Designing a minibinder against a PIG-L family deacetylase

A loop tyrosine, followed by a glycine, a histidine and a proline, is the landmark of the binding site on this target, a PIG-L family deacetylase from the Terrabacteria group. The binder is a three-helix protein of 85 residues. All structures and outcomes here come from computer prediction, and none has been confirmed by experiment.

The target sequence, which may be one domain of the protein: MRRDGQRLMVVMPHPDDECFGCASTIARYGSEGATVSLLTMTRGGAGLWNGRAAGDLRRLTDVREFELRDAAAELGVHFLEVFDYPDGALERVEEVDEVRDRFLGDIVRCLRSHRPQVVVTFGPEGAYGHPDHKVVSRMTVQACTLSGDPAAAELEGLALGIAPWSPSKLYFQTATTMTAESLRLPPQPPITTRISVRGFEEAKLRAFSHHRTQTQEWEPLRKFVTGQGDTEVFSLVGAVGNLSEEDLFAGVET

The starting binder: DDDDDEYIELLRELKEAIDDLTEDVRKDRKGDGDEEDAILVNQAYKAFSRLFLYIQFGVDDDDFDEAVDELEDYLRSLRRRRRRR

Co-folded model of the target and the binder:
């Protein structure tokens, strides 16, 4: 297939994050032969159940994990890794050395096991500023560096014998720059990469339809899909100059 | 255009309020209240993200007003929990 040997990994904090800024790219690249891995670091336990308190947060996390697996399957994700870090409290994970190292080690293990050439996560601004988004952004950047370092094999929680792996590229999923300027929000990383998702625009809605405990987000997502059109945008980490790409795997050896 | 400026200013104020209250709650929080605080924080940011999308892609005033009301309820709940400390 056109993308044989291409391996994409997406790292997200919460169930349903896979359905927004990169969902159509996941679906397109998978249909063209790329292997897609998704890491979801929490099970969404600090959410609501269709706008109401869940009452039983463990029940909610179990249901949201099933919803996530169905949504990932709809997008064509090949490998889904679901973790149980505390939803809404990832800043605490980052602050406590032992827990932080375990979180990093989990991402490094997945990086070394799945060996993606391209990794996608949230930008450091956390899209609309959610603290969990910011933490996963910072931790994914660190994990990508550590994963290629043989000395990092001594990190607590890493399995010995997993060969180091350095992704070729790390991207931040981002919003359009026009919106950031209009709202005078903190600067977002400049867009370097625009991916055509023509023919895949509805993939977000189909995947999100599986998140049946989150129906309050249905209409906002529908408006997002309509307004975003047939393009998803990304910022290449470490880019210099006026980079303009139309493919996440541009320049990547497979 | 005048209406867009009012919406953008309101969004900026709400974002600052979320950030300030969330930081204050985190600095003061110990023990059992952490799950409830995490729920409120998550929902406040999700409500904000809906307002962000509505302005970016256009929305009728009723949908926007509902999202503002929801966000203000979460902020009020965060303020109440902070005062209990």
């Amino acid at each position: 297939m056109r993308r044989d040997g291409q391996r994409l990994m997406v790292v997200m904090p919460h169930p349903d994050d896979e359905c927004f800024g990169c969902a159509s790219t996941i679906a397109r690249y998978g249909s063209e032969g790329a292997t897609v891995s998704l890491l979801t670091m929490t099970r969404g336990g600090a959410g609501l159940w269709n706008g109401r308190a869940a009452g039983d947060l463990r029940r909610l996390t179990d249901v949201r994990e099933f919803e996530l697996r169905d949504a990932a399957a709809e997008l064509g994700v090949h490998f889904l890794e679901v973790f149980d870090y505390p939803d809404g409290a990832l800043e605490r994970v980052e602050e406590v050395d032992e827990v932080r190292d375990r979180f990093l080690g989990d991402i490094v293990r997945c990086l070394r096991s799945h060996r993606p050439q391209v990794v996608v996560t949230f930008g450091p601004e956390g899209a609309y500023g959610h603290p969990d988004h910011k933490v996963v952004s910072r931790m994914t950047v660190q994990a990508c560096t550590l994963s290629g370092d043989p000395a990092a094999a001594e990190l607590e929680g890493l399995a010995l014998g997993i060969a180091p792996w350095s992704p070729s590229k790390l991207y931040f999923q981002t919003a359009t720059t026009m919106t950031a300027e209009s709202l005078r929000l903190p600067p977002q990383p400049p867009i370097t990469t625009r991916i055509s998702v023509r023919g895949f625009e509805e993939a977000k809605l189909r995947a999100f339809s599986h998140h049946r405990t989150q129906t309050q987000e249905w209409e906002p997502l529908r408006k997002f899909v309509t307004g975003q059109g047939d393009t998803e945008v990304f910022s290449l980490v470490g880019a210099v100059g006026n980079l303009s790409e139309e493919d996440l795997f541009a320049g990547v050896e497979t | 255009d005048d209406d867009d400026d009012e919406y953008i200013e309101l969004l900026r104020e709400l974002k600052e309020a979320i950030d300030d209250l969330t930081e204050d709650v985190r600095k003061d929080r110990k023990g059992d209240g952490d799950e409830e605080d995490a729920i409120l924080v998550n929902q406040a940011y999700k409500a904000f993200s809906r307002l962000f999308l509505y302005i970016q892609f256009g929305v009728d005033d009723d949908d926007f007003d509902e999202a503002v009301d929801e966000l203000e309820d979460y902020l009020r709940s965060l303020r109440r929990r902070r005062r209990r400390r």

In the starting model, the binder's second helix makes most of the contacts, running from the target's A46 and L48, past the Y128 to P131 loop, to the helix bearing E217 and F224. The first helix reaches the target's L183 and E91. Every swap is in the binder, and each variant is built on and compared with the baseline, the best design up to that point.

I55L is predicted to render the binder more potent at binding the target. I55, on the second helix, has no lasting contact, while the leucine brushes the target's T179. Moving the branch point away from the backbone may suit the helix better, since so light a contact explains little. L55 enters the baseline.

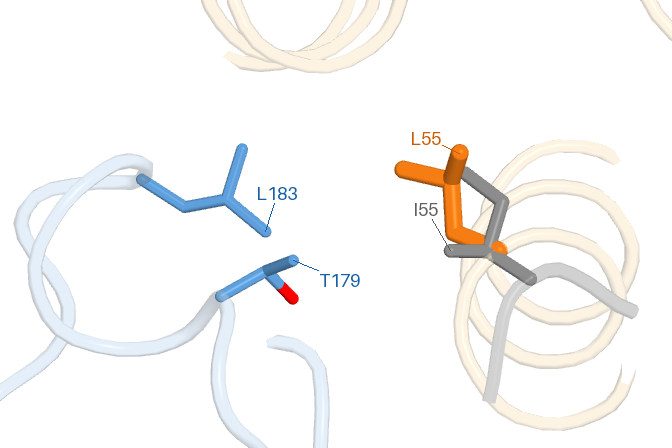
I55L beside the target's T179 and L183, with the old side chain in gray, the new one in orange and target residues in blue. Here and below, any dashes link polar atoms that lie close in one sampled model; some don't hold up in repeat predictions, and the text doesn't count them.

The N42D variant is thought to leave the binder less able to bind. N42, midway along the second helix, hydrogen bonds to the target's D87, H130 and A46 backbone. Aspartate keeps only the bond to H130 and sets a negative charge beside D87, and the binder's K46 loses its salt bridge to the target's D16. The likely problem is that a carboxylate cannot donate hydrogen bonds as the amide does.

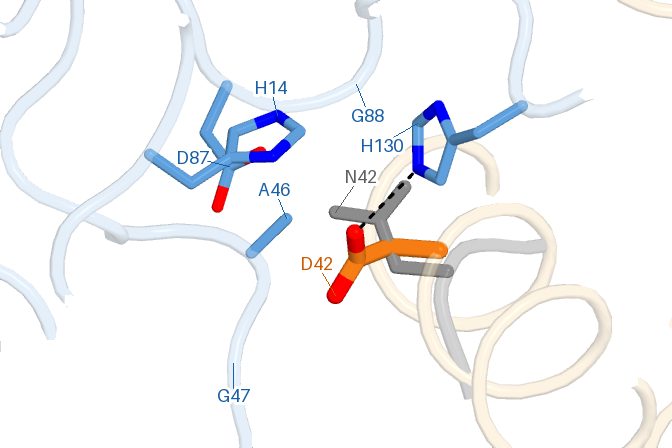
N42D among the target's A46, D87 and H130.

For N42D+A47K+F52Y, the predicted affinity declines. D42 now sits near the target's acidic D87 and D132. Further along the helix, K47 grazes the target's L48, which alanine does not reach, and Y52 trades the target's T177 and T179 for Y128 and M178 while keeping L183. The binder's R50 also loses its salt bridge to the target's E217. N42D is unfavorable alone and could account for the decline, though the other swaps may contribute.

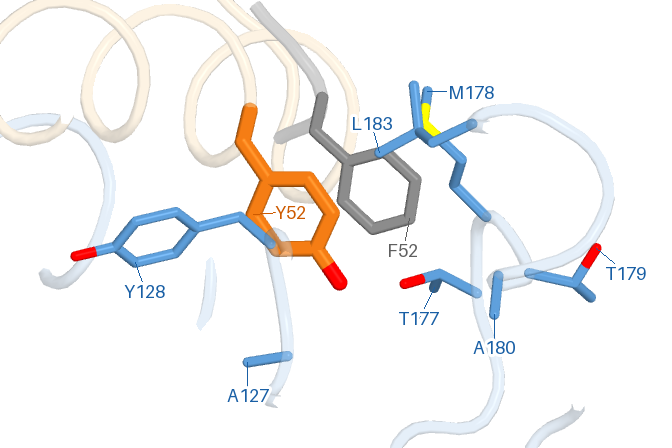
F52Y in the triple variant, with the target's Y128, M178 and L183.

The computed outcome for F52Y alone is a wash. Both rings rest against the target's T179 and L183, with tyrosine touching L185 in place of T177. This largely nonpolar patch appears to accept the hydroxyl without rewarding it, and F52 stays.

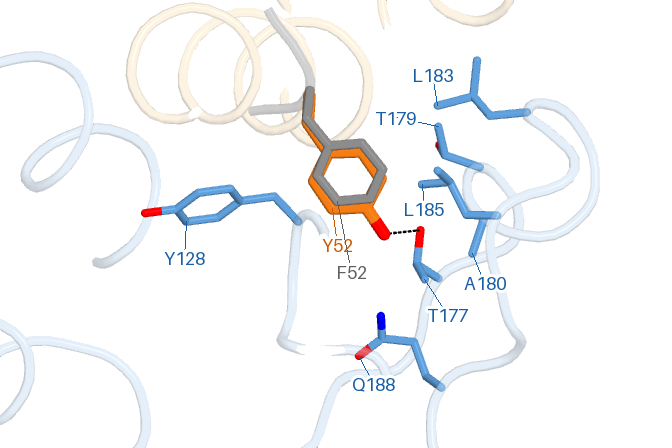
F52Y near the target's T177, T179, L183 and L185.

With K15Y+N42L+F48Y, the modelled complex seems far more loosely bound. In the baseline, the binder's K15 lies against the target's L185, N42 makes its hydrogen bonds, and F48 meets the target's Y128. The variant cannot be placed reliably, so its contacts are unknown. Leucine cannot supply the amide's bonds, which makes it a suspect, but the swaps cannot be separated.

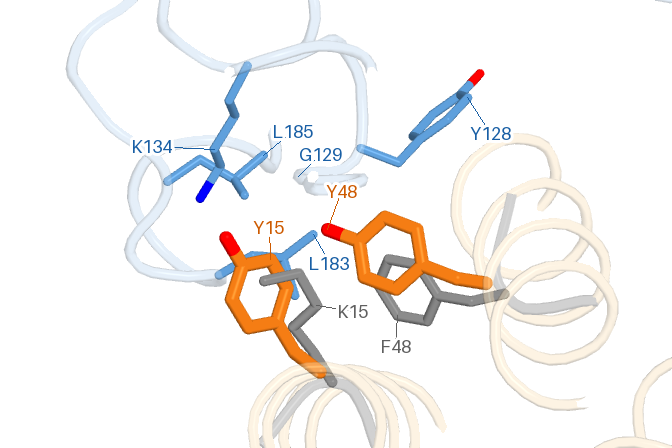
K15Y and F48Y laid onto the earlier design's pose, near the target's Y128, L183 and L185.

If R50Y is tested, it should come out behind the baseline. Arginine at this second-helix position forms a salt bridge with the target's E217 and leans on P220. Tyrosine keeps only the proline contact, which suggests that the charge pair is what matters.

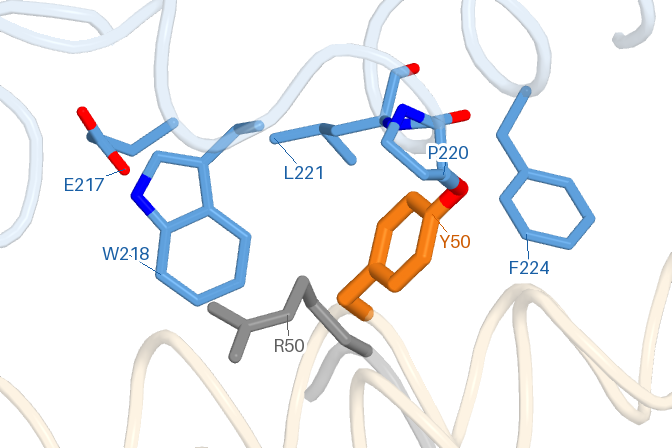
R50Y beside the target's E217 and P220.

G58A is expected to render the binder much less potent. G58 sits in the loop after the second helix and only skims the target's K223, yet the alanine variant has no dependable placement. Contacts do not explain this. The turn may need backbone angles that only glycine adopts easily.

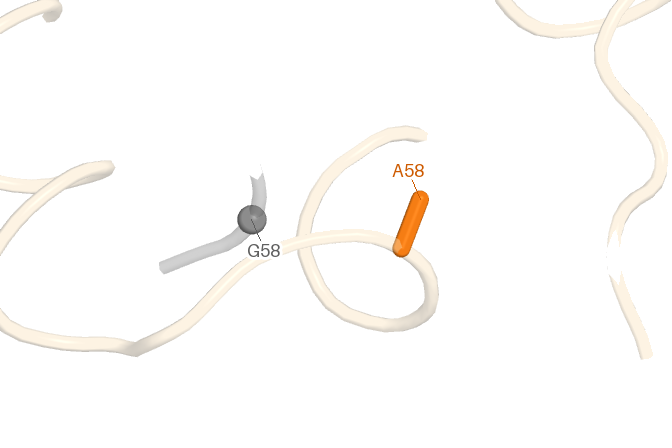
G58A laid onto the earlier design's pose, with no target residue close enough to draw.

The R26A variant is thought to leave the binder about as able to bind. R26, on the first helix, lies along the target's E91 and forms a salt bridge with E95, whereas alanine hardly reaches E91. Elsewhere, the binder's I39 gains the target's L48, and the binder's K46 loses the target's D16. Neither lost salt bridge seems essential, unless the new contact compensates. The baseline keeps R26.

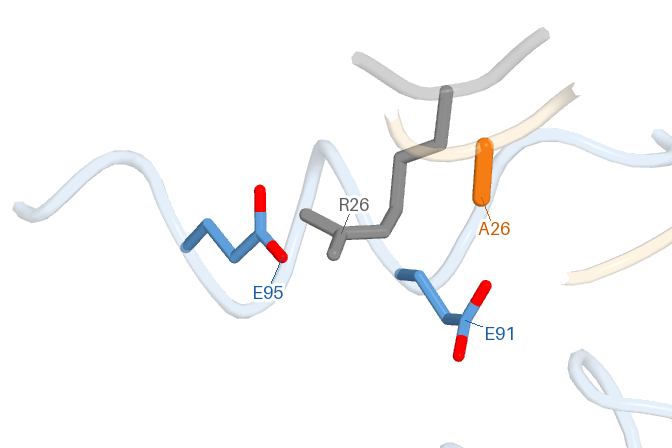
R26A opposite the target's E91 and E95.

For T22Y, the predicted affinity improves greatly. Threonine, on the first helix, touches only the target's P131. Tyrosine keeps that contact, extends along E91 and hydrogen bonds to it. The binder's K15 also moves up to the target's G129 and like-charged K134, and the binder's F57 meets the target's Q228. The gain probably comes from a side chain that offers a flat face to the proline and a hydroxyl to the glutamate. Y22 is carried forward.

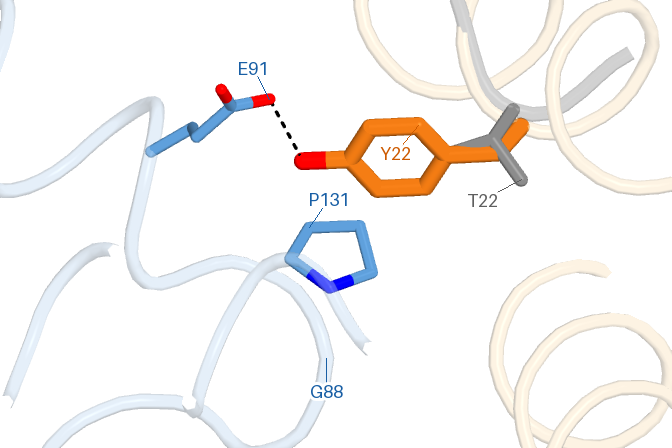
T22Y with the target's G88, E91 and P131.

The computed outcome for R12K+I39R+S49L is a large loss. On the first helix, R12 hydrogen bonds to the backbone of the target's S182 and lies against R184, while lysine only grazes S182 and L183. On the second, I39 contacts the target's A46 and L57, but arginine keeps only A46. Position 49 meets the target's Y128 as either serine or leucine. Putting a charge on the nonpolar patch at 39 is a plausible cause, though it is not isolated.

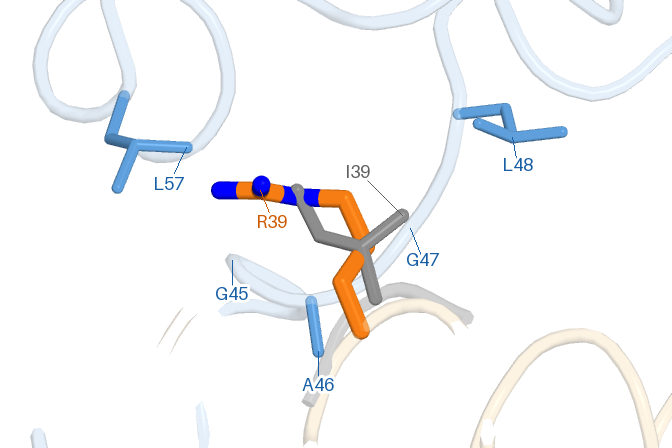
I39R near the target's A46, L48 and L57.

With F52Y, now on the baseline containing Y22, the modelled complex seems about as tightly bound. Either ring contacts the target's Y128, T179 and L183, and tyrosine exchanges A175 for L185. The hydroxyl again adds nothing evident, so F52 remains.

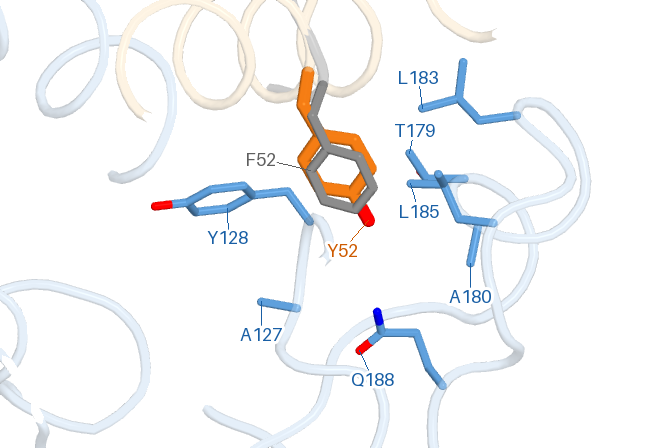
F52Y among the target's Y128, T179, L183 and L185.

If L11P is tested, it should come out far behind the baseline. L11 makes only light contact with the target's L183, but the proline variant yields no trustworthy complex. Proline lacks the backbone hydrogen that a helix needs, so it probably distorts the first helix.

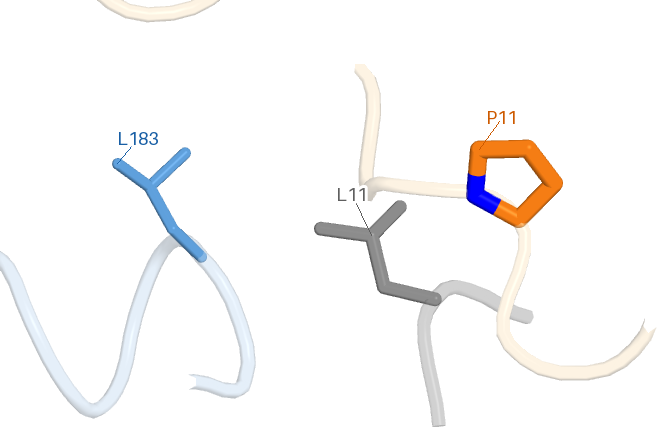
L11P next to the target's L183.

L11Y+L53E+Y74F is predicted to render the binder far less potent. In the baseline, L11 brushes the target's L183, L53 rests on the target's P220 and F224, and Y74, on the third helix, just reaches the target's L48. The variant's position is too uncertain to read contacts from. A glutamate against proline and phenylalanine is chemically a poor match, but either other swap could share the blame.

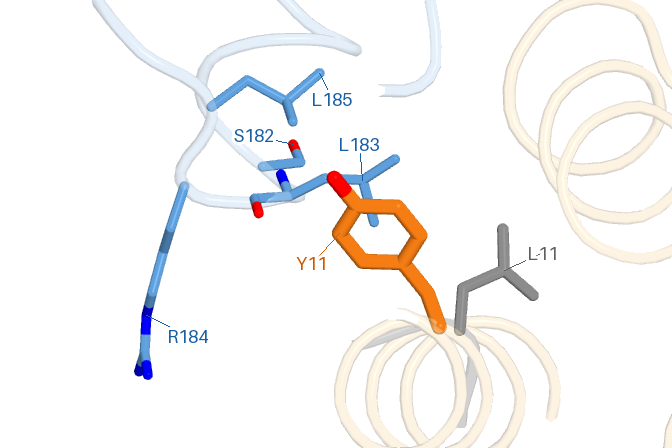
L11Y laid onto the earlier design's pose, near the target's S182, L183, R184 and L185.

The Y45I variant is thought to leave the binder much less able to bind. Y45, on the second helix, spans the target's H130 and P131. Isoleucine reaches only H130, the binder shifts on the target, and the binder's K15 moves away from the target's K134. The broad ring seems to seat the helix on this loop in a way that a shorter, branched side chain cannot.

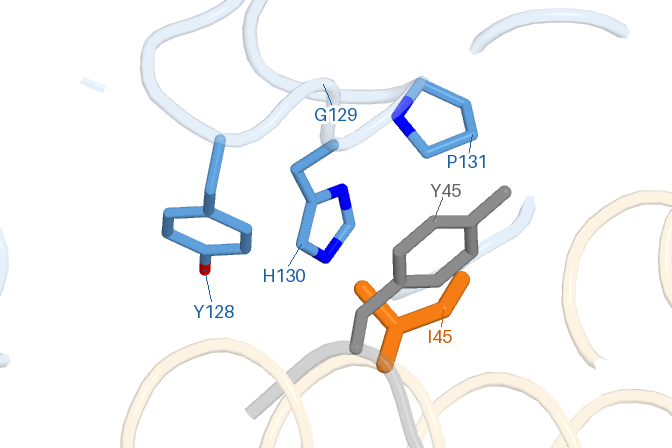
Y45I against the target's Y128, G129, H130 and P131.

For S49K, the predicted affinity holds steady. Lysine keeps serine's contact with the target's Y128 and stretches to F20, without forming a salt bridge. There is evidently room for a long, flexible side chain, so size alone is a weak explanation for the loss in the variant containing S49L. The swap is not kept.

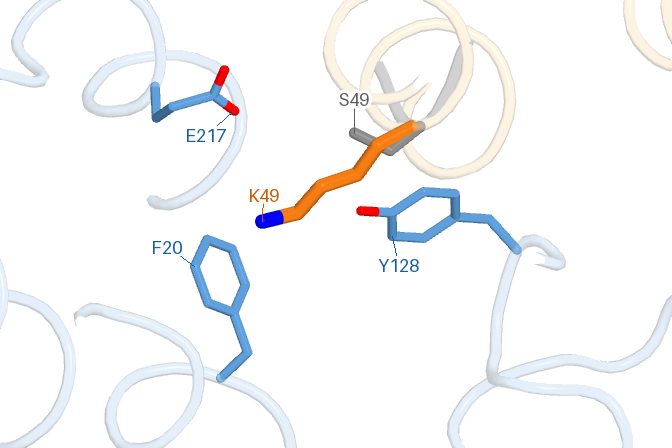
S49K with the target's F20, Y128 and E217.

The computed outcome for R12L+A38Y+S49G is a gain. L12 gives up arginine's hydrogen bond to the target's S182, but lies against L183 and R184 without bringing a positive charge next to the latter. On the second helix, A38 scarcely reaches the target's A46, whereas Y38 covers G88 and A89. G49 keeps only a faint contact with the target's Y128. The binder's Q56 also gains a hydrogen bond to the target's A175 backbone, and its Y74 settles against the target's L48, while its K15 leaves the target's G129. Less repulsion and more covered surface could both help, but no single swap can be credited. All three enter the baseline.

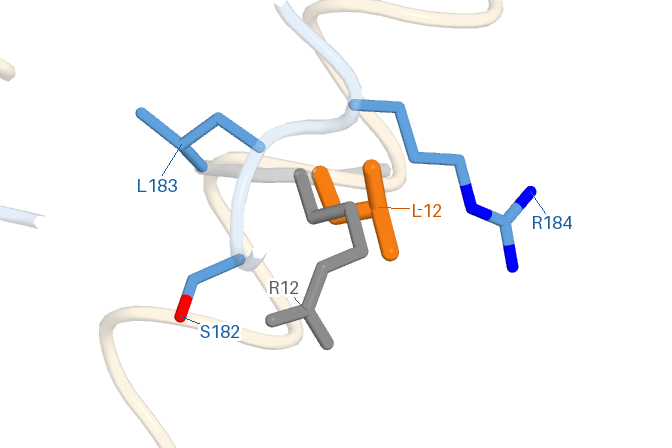
R12L beside the target's S182, L183 and R184.

With R26K+L53I+S77D, the modelled complex seems about as tightly bound. K26 keeps a salt bridge to the target's E91 but loses arginine's links to E95 and R92. I53 meets the target's P220 and F224 just as leucine does, and position 77, on the third helix, has no lasting contact before or after. Among other small changes, the binder's F57 trades the target's Q228 for K223. The result agrees with the tolerance already seen at 26, and the baseline stands.

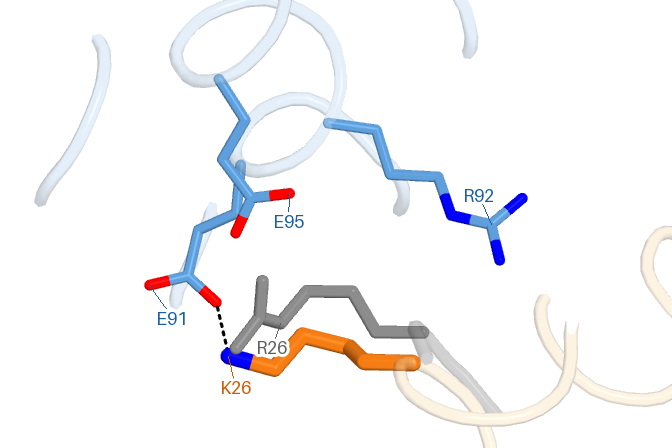
R26K near the target's E91, R92 and E95.

The best design overall carries R12L+T22Y+A38Y+S49G+I55L. It is predicted to bind far better than the starting binder, and its interface is modelled with confidence.

Its sequence: DDDDDEYIELLLELKEAIDDLYEDVRKDRKGDGDEEDYILVNQAYKAFGRLFLYLQFGVDDDDFDEAVDELEDYLRSLRRRRRRR

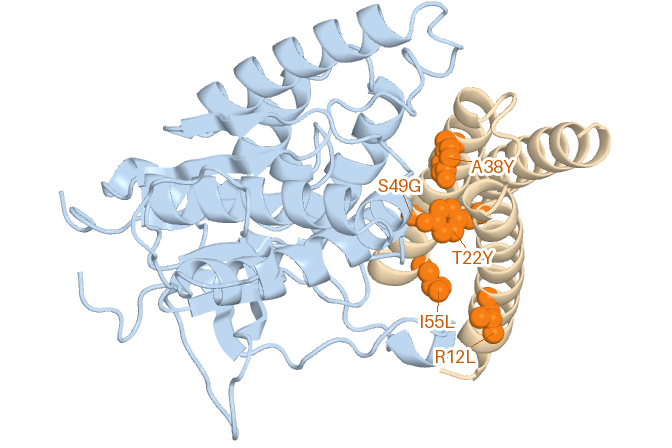
The final complex, with the target in pale blue, the binder in pale orange and the side chains that differ from the start as orange spheres.

For this target, the predictions favor aromatic rings around its H130 and P131, with the binder's Y45 spanning both and Y22 reaching from the proline to the target's E91. They favor a neutral amide at binder position 42, near the target's A46, D87 and H130, and arginine at 50, opposite its E217. Either phenylalanine or tyrosine serves at 52, and leucine is preferred to isoleucine at 55. L12, Y38 and G49 are supported only as a set. Nonpolar side chains at 39 and 53 look prudent, though that evidence also comes from combined swaps. Positions 26 and 49 appear to leave room for variation. The predictions argue against an acid at 42, giving up the ring at 45 or the charge at 50, putting proline at 11 in the first helix, and replacing the loop glycine at 58.